# Antibody Fv design against ribosomal protein uS8

The target is small ribosomal subunit protein uS8 from the Microgenomates group.

Target sequence: MITDPIADMLSQIKNAFLVKRATLTIPHSKLKEKIIEVLIEEGYLQNLKLKEEGKKKFLEIYLKYLEDGTPAVTDIKRVSKSSLRRYTSKKMFEIDSSLGISILTTSKGVLSDSKAKKLGVGGEIICRVY

Starting Fv, numbered sequentially along each chain: VH: EVQLQQSGAELVKPGSSVKISCKTSGDSLKVIRINWVKQSHGKSLEWIGNIIIYFGSTRYNQKFKGKATLTVDKSSSTAYIQLNSLTSEDSAVYYCAREGPPPDLKNYFIIQYWGQGTTLTVSS VL: DIVMTQSPASLSASVGDTVTITCRASEFINNSLTWYQQKQGGSPQLLVYAASNLADAVPSRFSGSGSGTQFSLKINRLQPEDFGTYYCQHKSDYGVAFGGGTKLEIK

Folding the sequences together gives this model.
């Protein structure tokens, strides 16, 4: 039984990079899809393809490597469940973005911290990406 | 099959603007990056910039900043290039080209598919 | 920015000849080099990717080689349909660079 599907996805992505895979295929969910879209937009992943096998849907994630072969992602950390990870729009400037990005759920969708700040919304941190 | 269809040839006067379209279809990749390339007679291919249809994000060759503006219509999967303040040096064939992975290198994205080209003639 | 230097700029050859076109990158690009063929009146078409892999339906008389900064495209036993212009190209996160092109003409 998977109790945190997002943590499972992030672990699978990290493991796929460690073994230098070209792609990773996981069961679909809308939240997973939106997180991957932010990672692609921010330059951490290459692309995404929606696949169907019968009635089941999958995400085929295309991993990104720099020209020297190193992964575009250094680390991804799942932020533990806590009321401390929720940020009002005013508190968004407290998020440290000097090393990487944070991905949040917001009233305007799944966004990076920089995009959430630009749109004037707060939200709940899902993960941090370096 | 990935397909790229460009708008037709344009004959325009100096100082005017033109907008060339590139409509794409044919696969299930979420992120579609469209590159624009200029080819003048007797010159090599010059990269102008690219745009991601889903995100609208752009990257420009510095030489073409101010000359070219890249936009998209996401609902129709169409990319556009607008060329401003036209001179005879802007006369060229303009291509859109789409990135994709070859079959045996799944995460190695190359400029793989090309539109048919749009001839722009700027003359008085 | 990476500059791609391609030579020769033009080349005359007869059907049946073997020719070689070269491309040099201004800095190390590993094997991240693509070759295109453009026939008169047509668009560029993918010929070789990752320096040495032939695209679908490309005849085996074409071969690409090289890595690092120096690359070659070799065409054996030229056929009438091989005449046209050839371009090397490198793509990075910062942009795209093309070689100057090699026009291959029938003698």
């Amino acid at each position: 039984m998977i109790t945190d599907p997002i943590a499972d996805m992030l672990s699978q992505i990290k493991n796929a990079f460690l073994v230098k895979r070209a792609t990773l295929t996981i069961p679909h969910s809308k939240l997973k899809e939106k997180i991957i879209e932010v990672l692609i937009e921010e330059g951490y992943l290459q692309n995404l393809k929606l696949k169907e096998e019968g009635k089941k849907k999958f995400l085929e994630i295309y991993l990104k490597y720099l020209e020297d072969g190193t992964p575009a992602v250094t680390d991804i950390k799942r932020v533990s469940k806590s009321s401390l990870r929720r940020y009002t729009s005013k508190k968004m400037f407290e998020i440290d973005s000097s090393l990487g990005i944070s991905i949040l759920t917001t009233s305007k969708g799944v966004l990076s911290d920089s995009k959430a700040k630009k749109l004037g919304v707060g939200g709940e941190i899902i993960c941090r990406v370096y | 099959e990935v397909q790229l269809q460009q708008s037709g040839a344009e004959l325009v006067k100096p100082g005017s603007s033109v907008k060339i379209s590139c409509k794409t279809s044919g696969d299930s990749l979420k992120v579609i990056r469209i590159n624009w390339v200029k080819q003048s007679h007797g010159k090599s291919l010059e990269w102008i910039g690219n745009i991601i249809i889903y995100f609208g994000s752009t990257r420009y060759n510095q030489k073409f900043k101010g000359k070219a503006t890249l936009t998209v219509d996401k609902s129709s999967s169409t990319a556009y290039i607008q060329l401003n303040s036209l001179t005879s040096e802007d006369s060229a064939v303009y291509y859109c080209a789409r990135e994709g992975p070859p079959p045996d290198l799944k995460n190695y994205f190359i400029i793989q598919y090309w539109g048919q080209g749009t001839t722009l003639t700027v003359s008085s | 920015d990476i500059v791609m230097t391609q030579s020769p700029a033009s080349l005359s050859a007869s059907v049946g000849d073997t020719v070689t076109i070269t491309c040099r990158a201004s800095e190390f690009i590993n094997n991240s080099l693509t070759w295109y063929q453009q026939k008169q009146g047509g668009s560029p078409q993918l010929l070789v990717y990752a320096a040495s892999n032939l695209a679908d339906a490309v005849p085996s008389r074409f071969s690409g080689s090289g890595s690092g900064t120096q690359f070659s495209l070799k065409i054996n036993r030229l056929q009438p349909e091989d005449f046209g212009t050839y371009y090397c190209q490198h793509k990075s996160d910062y942009g795209v660079a093309f070689g100057g092109g090699t026009k291959l003409e029938i003698k």

All structures and binding effects described here come from computation, not from measurement.

Candidate 1. The mutation is heavy-chain F55->Y, in CDR-H2, where the phenylalanine lies against E37 and E41 on a target helix. Predicted binding is much weaker, and the starting design remains the running best. The tyrosine still rests on E41 and forms a hydrogen bond to the backbone of E37. Elsewhere some contacts appear, while heavy-chain N107 loses its hydrogen bond to the backbone of target L63. A hydroxyl is costly to pull out of water, so one possible reading is that the new bond does not repay placing a polar group against this helix.

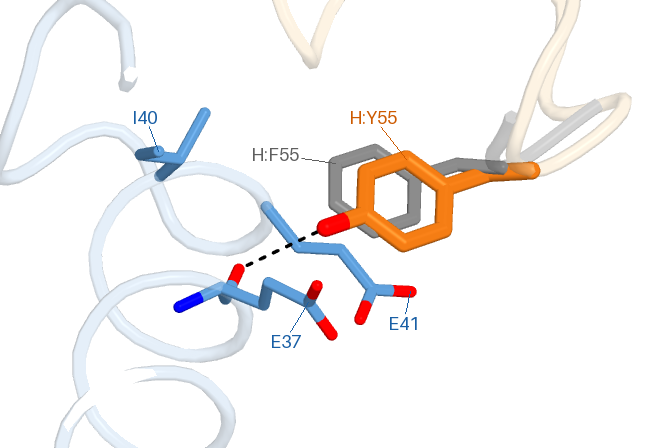
Heavy-chain F55->Y beside target E37, I40 and E41, with the old side chain in gray, the new one in orange and target residues in blue. In every panel, a dashed line is a polar contact in that particular model; a bond that most other predictions lack is treated as absent in the text.

Candidate 2. This candidate pairs heavy-chain N107->Q / light-chain N53->Y. In CDR-H3, N107 touches target A22 and hydrogen bonds to the backbone of L63, while light-chain N53, in CDR-L2, has no stable contact with the target. The pair is predicted to be helpful, and both mutations enter the running best. Q107 gives up the L63 bond but keeps A22 and reaches Y65, and light-chain Y53 stays off the target. Heavy-chain P101 also settles against target Y62, and heavy-chain K30 adds a backbone hydrogen bond to target N47. The longer glutamine may fit these target loops better, though neither mutation is tested alone.

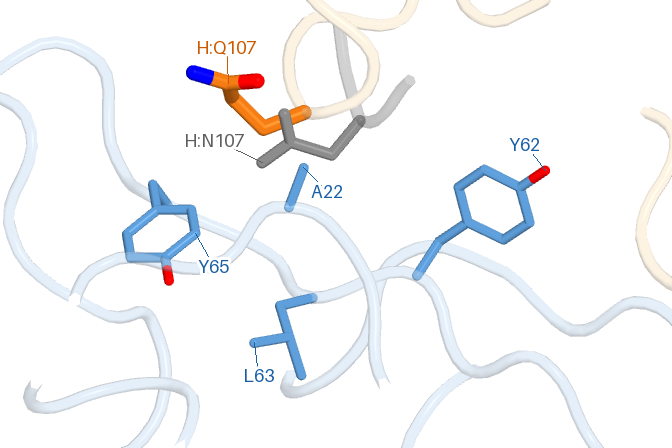
Heavy-chain N107->Q with target A22, Y62, L63 and Y65.

Candidate 3. The mutations are heavy-chain R33->K / heavy-chain Y108->T. R33, in CDR-H1, only grazes target Q46, and Y108, in CDR-H3, makes no lasting target contact. Together they are predicted to weaken binding, so neither is kept. K33 has no steady hold on the target, T108 just brushes Y65, and heavy-chain V31 stops packing against target N47. Either original residue might support the shape of the binding loops, but the pair does not show which matters.

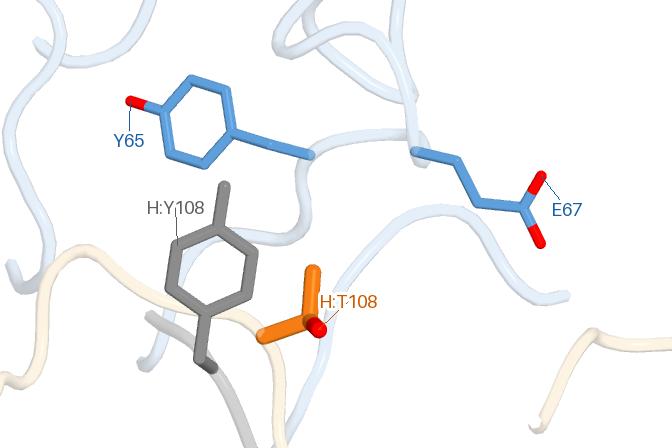
Heavy-chain Y108->T with target Y65 and E67.

Candidate 4. Light-chain S92->E replaces a CDR-L3 serine that lightly touches E67 in a target loop. The candidate is inferior by the score and is set aside. The new glutamate puts its negative charge close to that of E67, and repulsion is the likely cause. A hydrogen bond gained between heavy-chain Y54 and target K34 does not appear to make up for it.

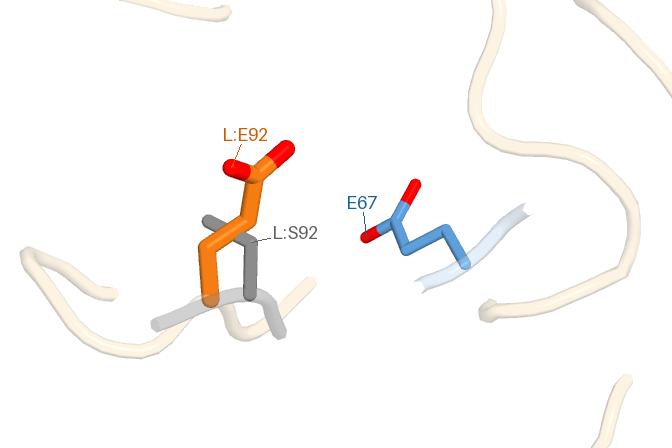
Light-chain S92->E with target E67.

Candidate 5. Heavy-chain V31->T alters a CDR-H1 valine that packs against target I40 and N47 and hydrogen bonds to N47 through its backbone. The mutation is predicted to be harmless but brings no clear gain, and the running best keeps valine. Threonine, which has nearly the same shape, preserves the I40 contact and the backbone bond, and trades packing on N47 for a side-chain hydrogen bond to it. Heavy-chain L29 also picks up target K49. The exchange seems about even at a spot bordered by both nonpolar and polar groups.

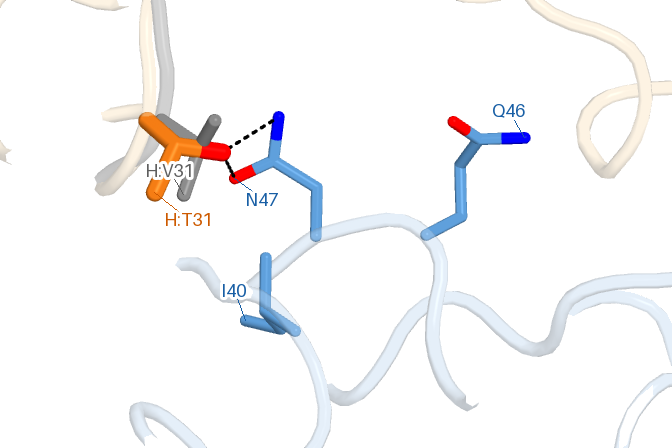
Heavy-chain V31->T with target I40, Q46 and N47.

Candidate 6. In CDR-H3, heavy-chain K106->F replaces a lysine that makes only glancing contact with target A22, T23 and Y62. Predicted binding is weaker, and the lysine stays. The phenylalanine merely skims A22. Heavy-chain Q107 gains a hydrogen bond to the backbone of target K20 and heavy-chain L29 packs on target K49, but heavy-chain K30 loses its backbone bond to target N47. The ring probably finds too little surface to cover at this edge of the interface, where a water-friendly side chain is more at home.

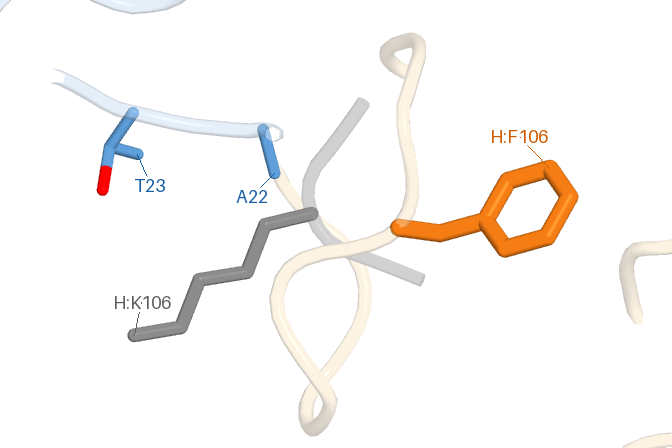
Heavy-chain K106->F with target A22 and T23.

Candidate 7. Heavy-chain F55->R puts a positive charge in place of the ring, which in the running best lies across target E37, I40 and E41. The mutation is predicted to be very harmful and is dropped. Despite the nearby glutamates, the arginine forms no salt bridge and packs only on E41. Neighboring heavy-chain Y54 also loses both its hydrogen bond and its packing with E37. This suggests that position 55 serves to cover the helix, including the nonpolar stems of its glutamates, more than to match its charge.

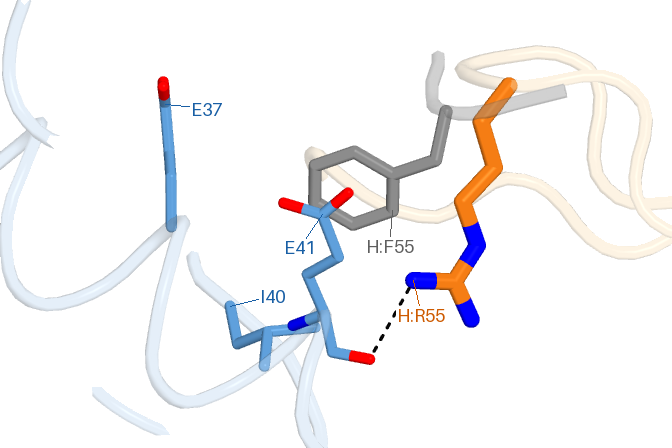
Heavy-chain F55->R with target E37, I40 and E41.

Candidate 8. Heavy-chain F55->H swaps the ring that covers target E37, I40 and E41 for a smaller, more polar one. This is predicted to weaken binding greatly, and the running best is unchanged. The histidine retains only E41, and the Fv shifts its position on the target. Aromatic character alone seems insufficient, and the size and nonpolar surface of phenylalanine may both help seat the antibody.

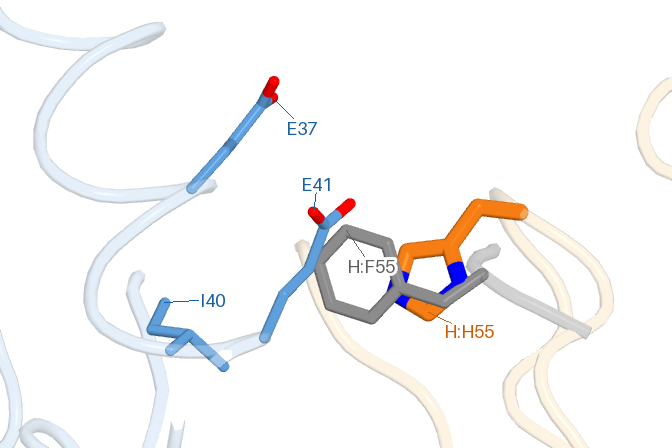
Heavy-chain F55->H with target E37, I40 and E41.

Candidate 9. Light-chain N30->Y changes a CDR-L1 asparagine that hydrogen bonds to the backbone of target E67. Predicted binding is stronger, and this candidate becomes the running best. The hydrogen bond is gone, but the tyrosine lies against both E67 and D68, and light-chain S32 now packs on E67 too. As the only mutation, it can be credited with the gain. A broad, uncharged ring likely suits this acidic loop because it covers surface without adding repulsion.

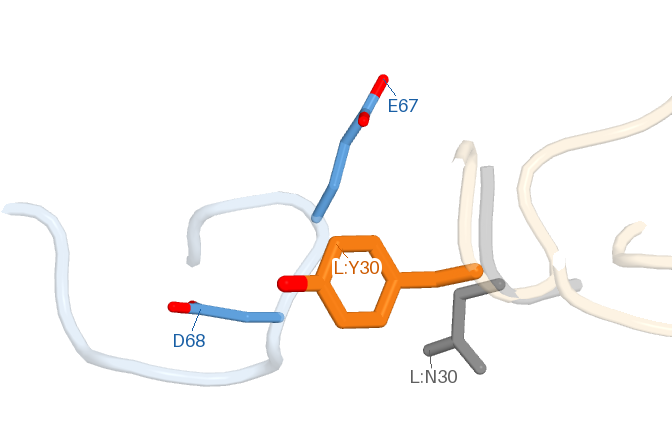
Light-chain N30->Y with target E67 and D68.

Candidate 10. Heavy-chain F109->W enlarges a CDR-H3 ring that rests on the target strand residues Q46, N47 and Y62. Predicted binding is essentially unchanged, so phenylalanine is retained. Tryptophan touches the same residues. Heavy-chain Q107 gains a hydrogen bond to the backbone of target K20, while heavy-chain P101 loses contact with target Y62. The site appears to accept a larger aromatic without rewarding the extra bulk.

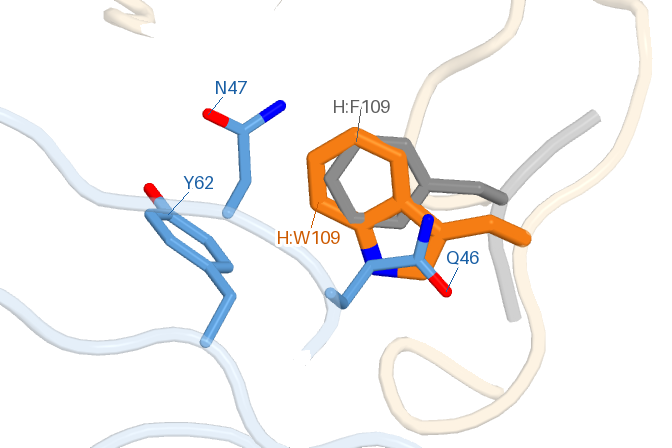
Heavy-chain F109->W with target Q46, N47 and Y62.

Candidate 11. The mutations are heavy-chain F55->K / light-chain D93->Y. In the current running best, F55 packs on target E41, and D93, in CDR-L3, forms a salt bridge with target K64. The combination is inferior by the score and is not carried forward. Neither new residue keeps a steady target contact. On the target helix, heavy-chain K30 loses its salt bridge to E33, heavy-chain V31 leaves I40, and heavy-chain Y54 loses its hydrogen bond to E37, although new contacts form with T23, Q46 and L50. Both the loosened grip on the helix and the missing K64 salt bridge could contribute.

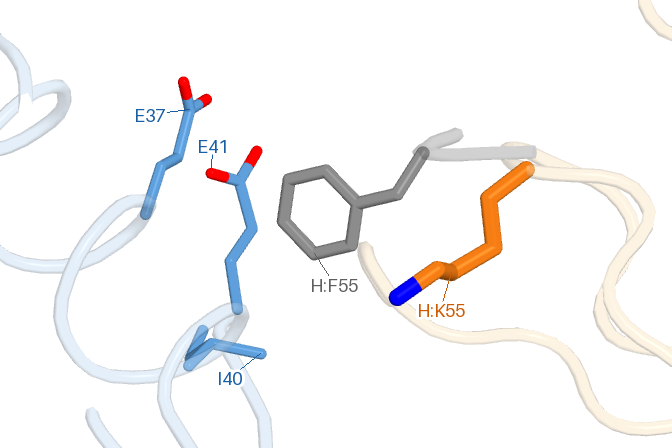
Heavy-chain F55->K with target E37, I40 and E41.

Candidate 12. Heavy-chain V31->W / heavy-chain F55->N changes two residues facing the target helix. V31 packs on I40 and N47, with its backbone bonded to N47, and F55 rests on E41. The pair is predicted to be harmful, and both are discarded. W31 keeps the backbone bond and I40 but packs on E41 instead of N47, while N55 scarcely reaches E41. Given the earlier results at position 55, losing phenylalanine could be explanation enough, which leaves the effect of tryptophan unknown.

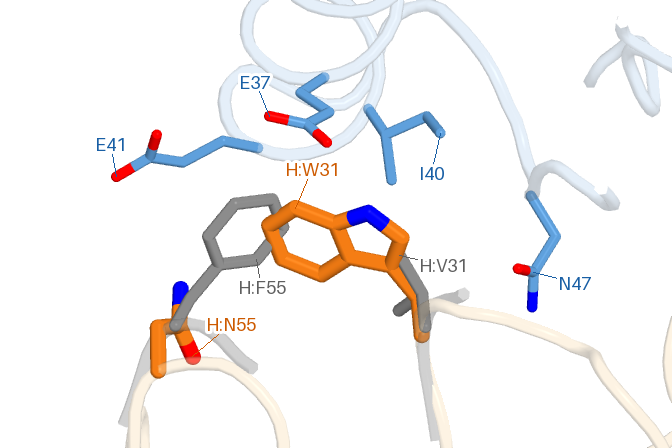
Heavy-chain V31->W / heavy-chain F55->N with target E37, I40, E41 and N47.

Candidate 13. Next is heavy-chain L29->Q / heavy-chain Y54->H. L29, in CDR-H1, sits on the target strands at N47, K49 and Y62, and Y54, in CDR-H2, packs against target E37 and hydrogen bonds to it. Predicted binding is far weaker, and the running best stands. The Fv cannot be placed reliably on the target, so no new contacts can be described. Making the leucine polar and shortening the tyrosine may remove anchors on both strands and helix, though their shares cannot be separated.

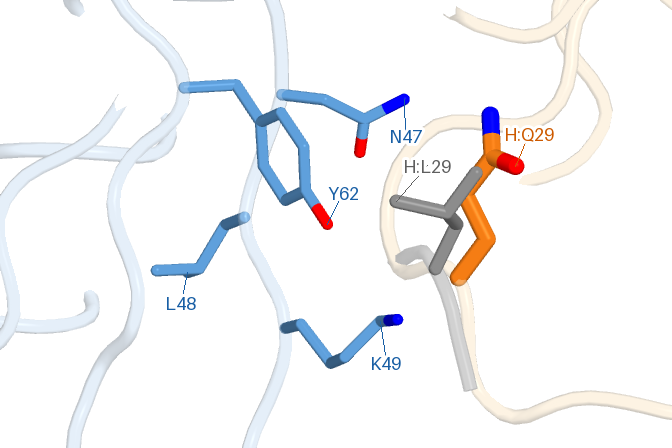
Heavy-chain L29->Q, laid onto the earlier design's pose, with target N47, L48, K49 and Y62.

Candidate 14. Heavy-chain F55->L / light-chain I29->L replaces the ring on target E41 and a CDR-L1 isoleucine that is only just in reach of target E67. By the score this candidate is markedly inferior, and neither mutation is kept. Each leucine makes much the same contact as the residue it replaces. Heavy-chain S57 even gains a hydrogen bond to target E41, and light-chain H90 packs on target E67, so the contacts do not explain the drop. A need for phenylalanine's flat shape would fit the other position 55 variants, but the light-chain mutation may also matter.

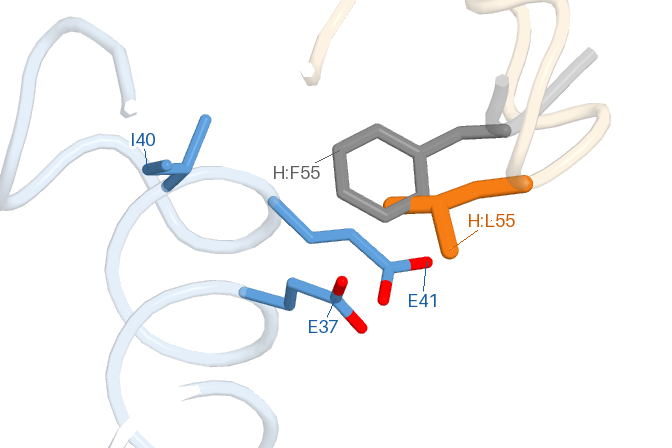
Heavy-chain F55->L with target E37, I40 and E41.

Candidate 15. The mutations are heavy-chain V31->F / heavy-chain Y108->I. V31 touches target I40 and N47 and bonds to N47 through its backbone, whereas Y108 has no stable target contact. The pair is predicted to strengthen binding and joins the running best. F31 keeps the valine's contacts and extends to E37 and L48, spanning helix and strand, while I108 remains off the target. Heavy-chain S28 gains a hydrogen bond to target K49, and heavy-chain Q107 gains one to the backbone of target K20. Better filling of the space between helix and strand is a plausible reason, but an indirect effect of I108 cannot be excluded.

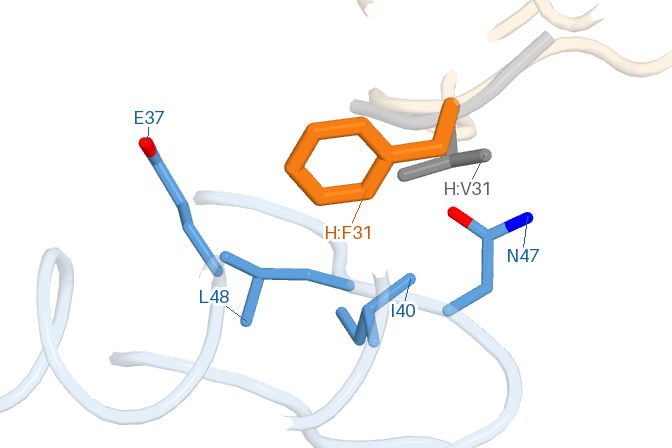
Heavy-chain V31->F with target E37, I40, N47 and L48.

Candidate 15 is the best design overall, with a confidently modelled interface and much stronger predicted binding than the start. It carries heavy-chain V31->F / heavy-chain N107->Q / heavy-chain Y108->I / light-chain N30->Y / light-chain N53->Y.

Final sequence: VH: EVQLQQSGAELVKPGSSVKISCKTSGDSLKFIRINWVKQSHGKSLEWIGNIIIYFGSTRYNQKFKGKATLTVDKSSSTAYIQLNSLTSEDSAVYYCAREGPPPDLKQIFIIQYWGQGTTLTVSS VL: DIVMTQSPASLSASVGDTVTITCRASEFIYNSLTWYQQKQGGSPQLLVYAASYLADAVPSRFSGSGSGTQFSLKINRLQPEDFGTYYCQHKSDYGVAFGGGTKLEIK

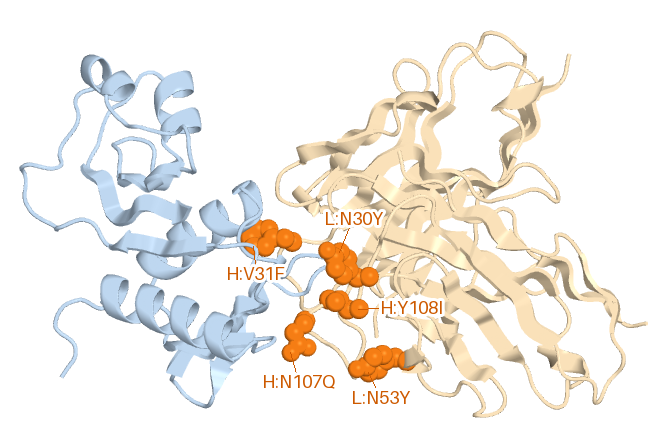
The whole final complex, with the target in pale blue, the binder in pale orange and side chains that differ from the start as orange spheres.

On the target helix, the predictions favor a positive charge at heavy-chain K30, which pairs with E33 and E37 while its backbone bonds to that of L48. They also favor aromatic cover from heavy-chain Y54 on E37, F55 on E41 and F31 between I40 and L48. Position 55 looks the least tolerant, since every candidate that replaces its phenylalanine has weaker predicted binding.

On the target strands, the favored design uses nonpolar heavy-chain L29, P101 and F109 around Q46, N47, K49 and Y62, with tryptophan tolerated at 109. On the target loops, it places heavy-chain Q107 by K20, A22 and Y65, light-chain Y30 and H90 at the acidic E67 and D68 stretch, and negatively charged light-chain D93 opposite K64.

The predictions argue against a negative charge beside target E67, phenylalanine at heavy-chain 106, polar or charged replacements at heavy-chain 55, and changing heavy-chain L29 and Y54 to glutamine and histidine together. Across this site, they tend to reward well-fitted packing more than an added hydrogen bond.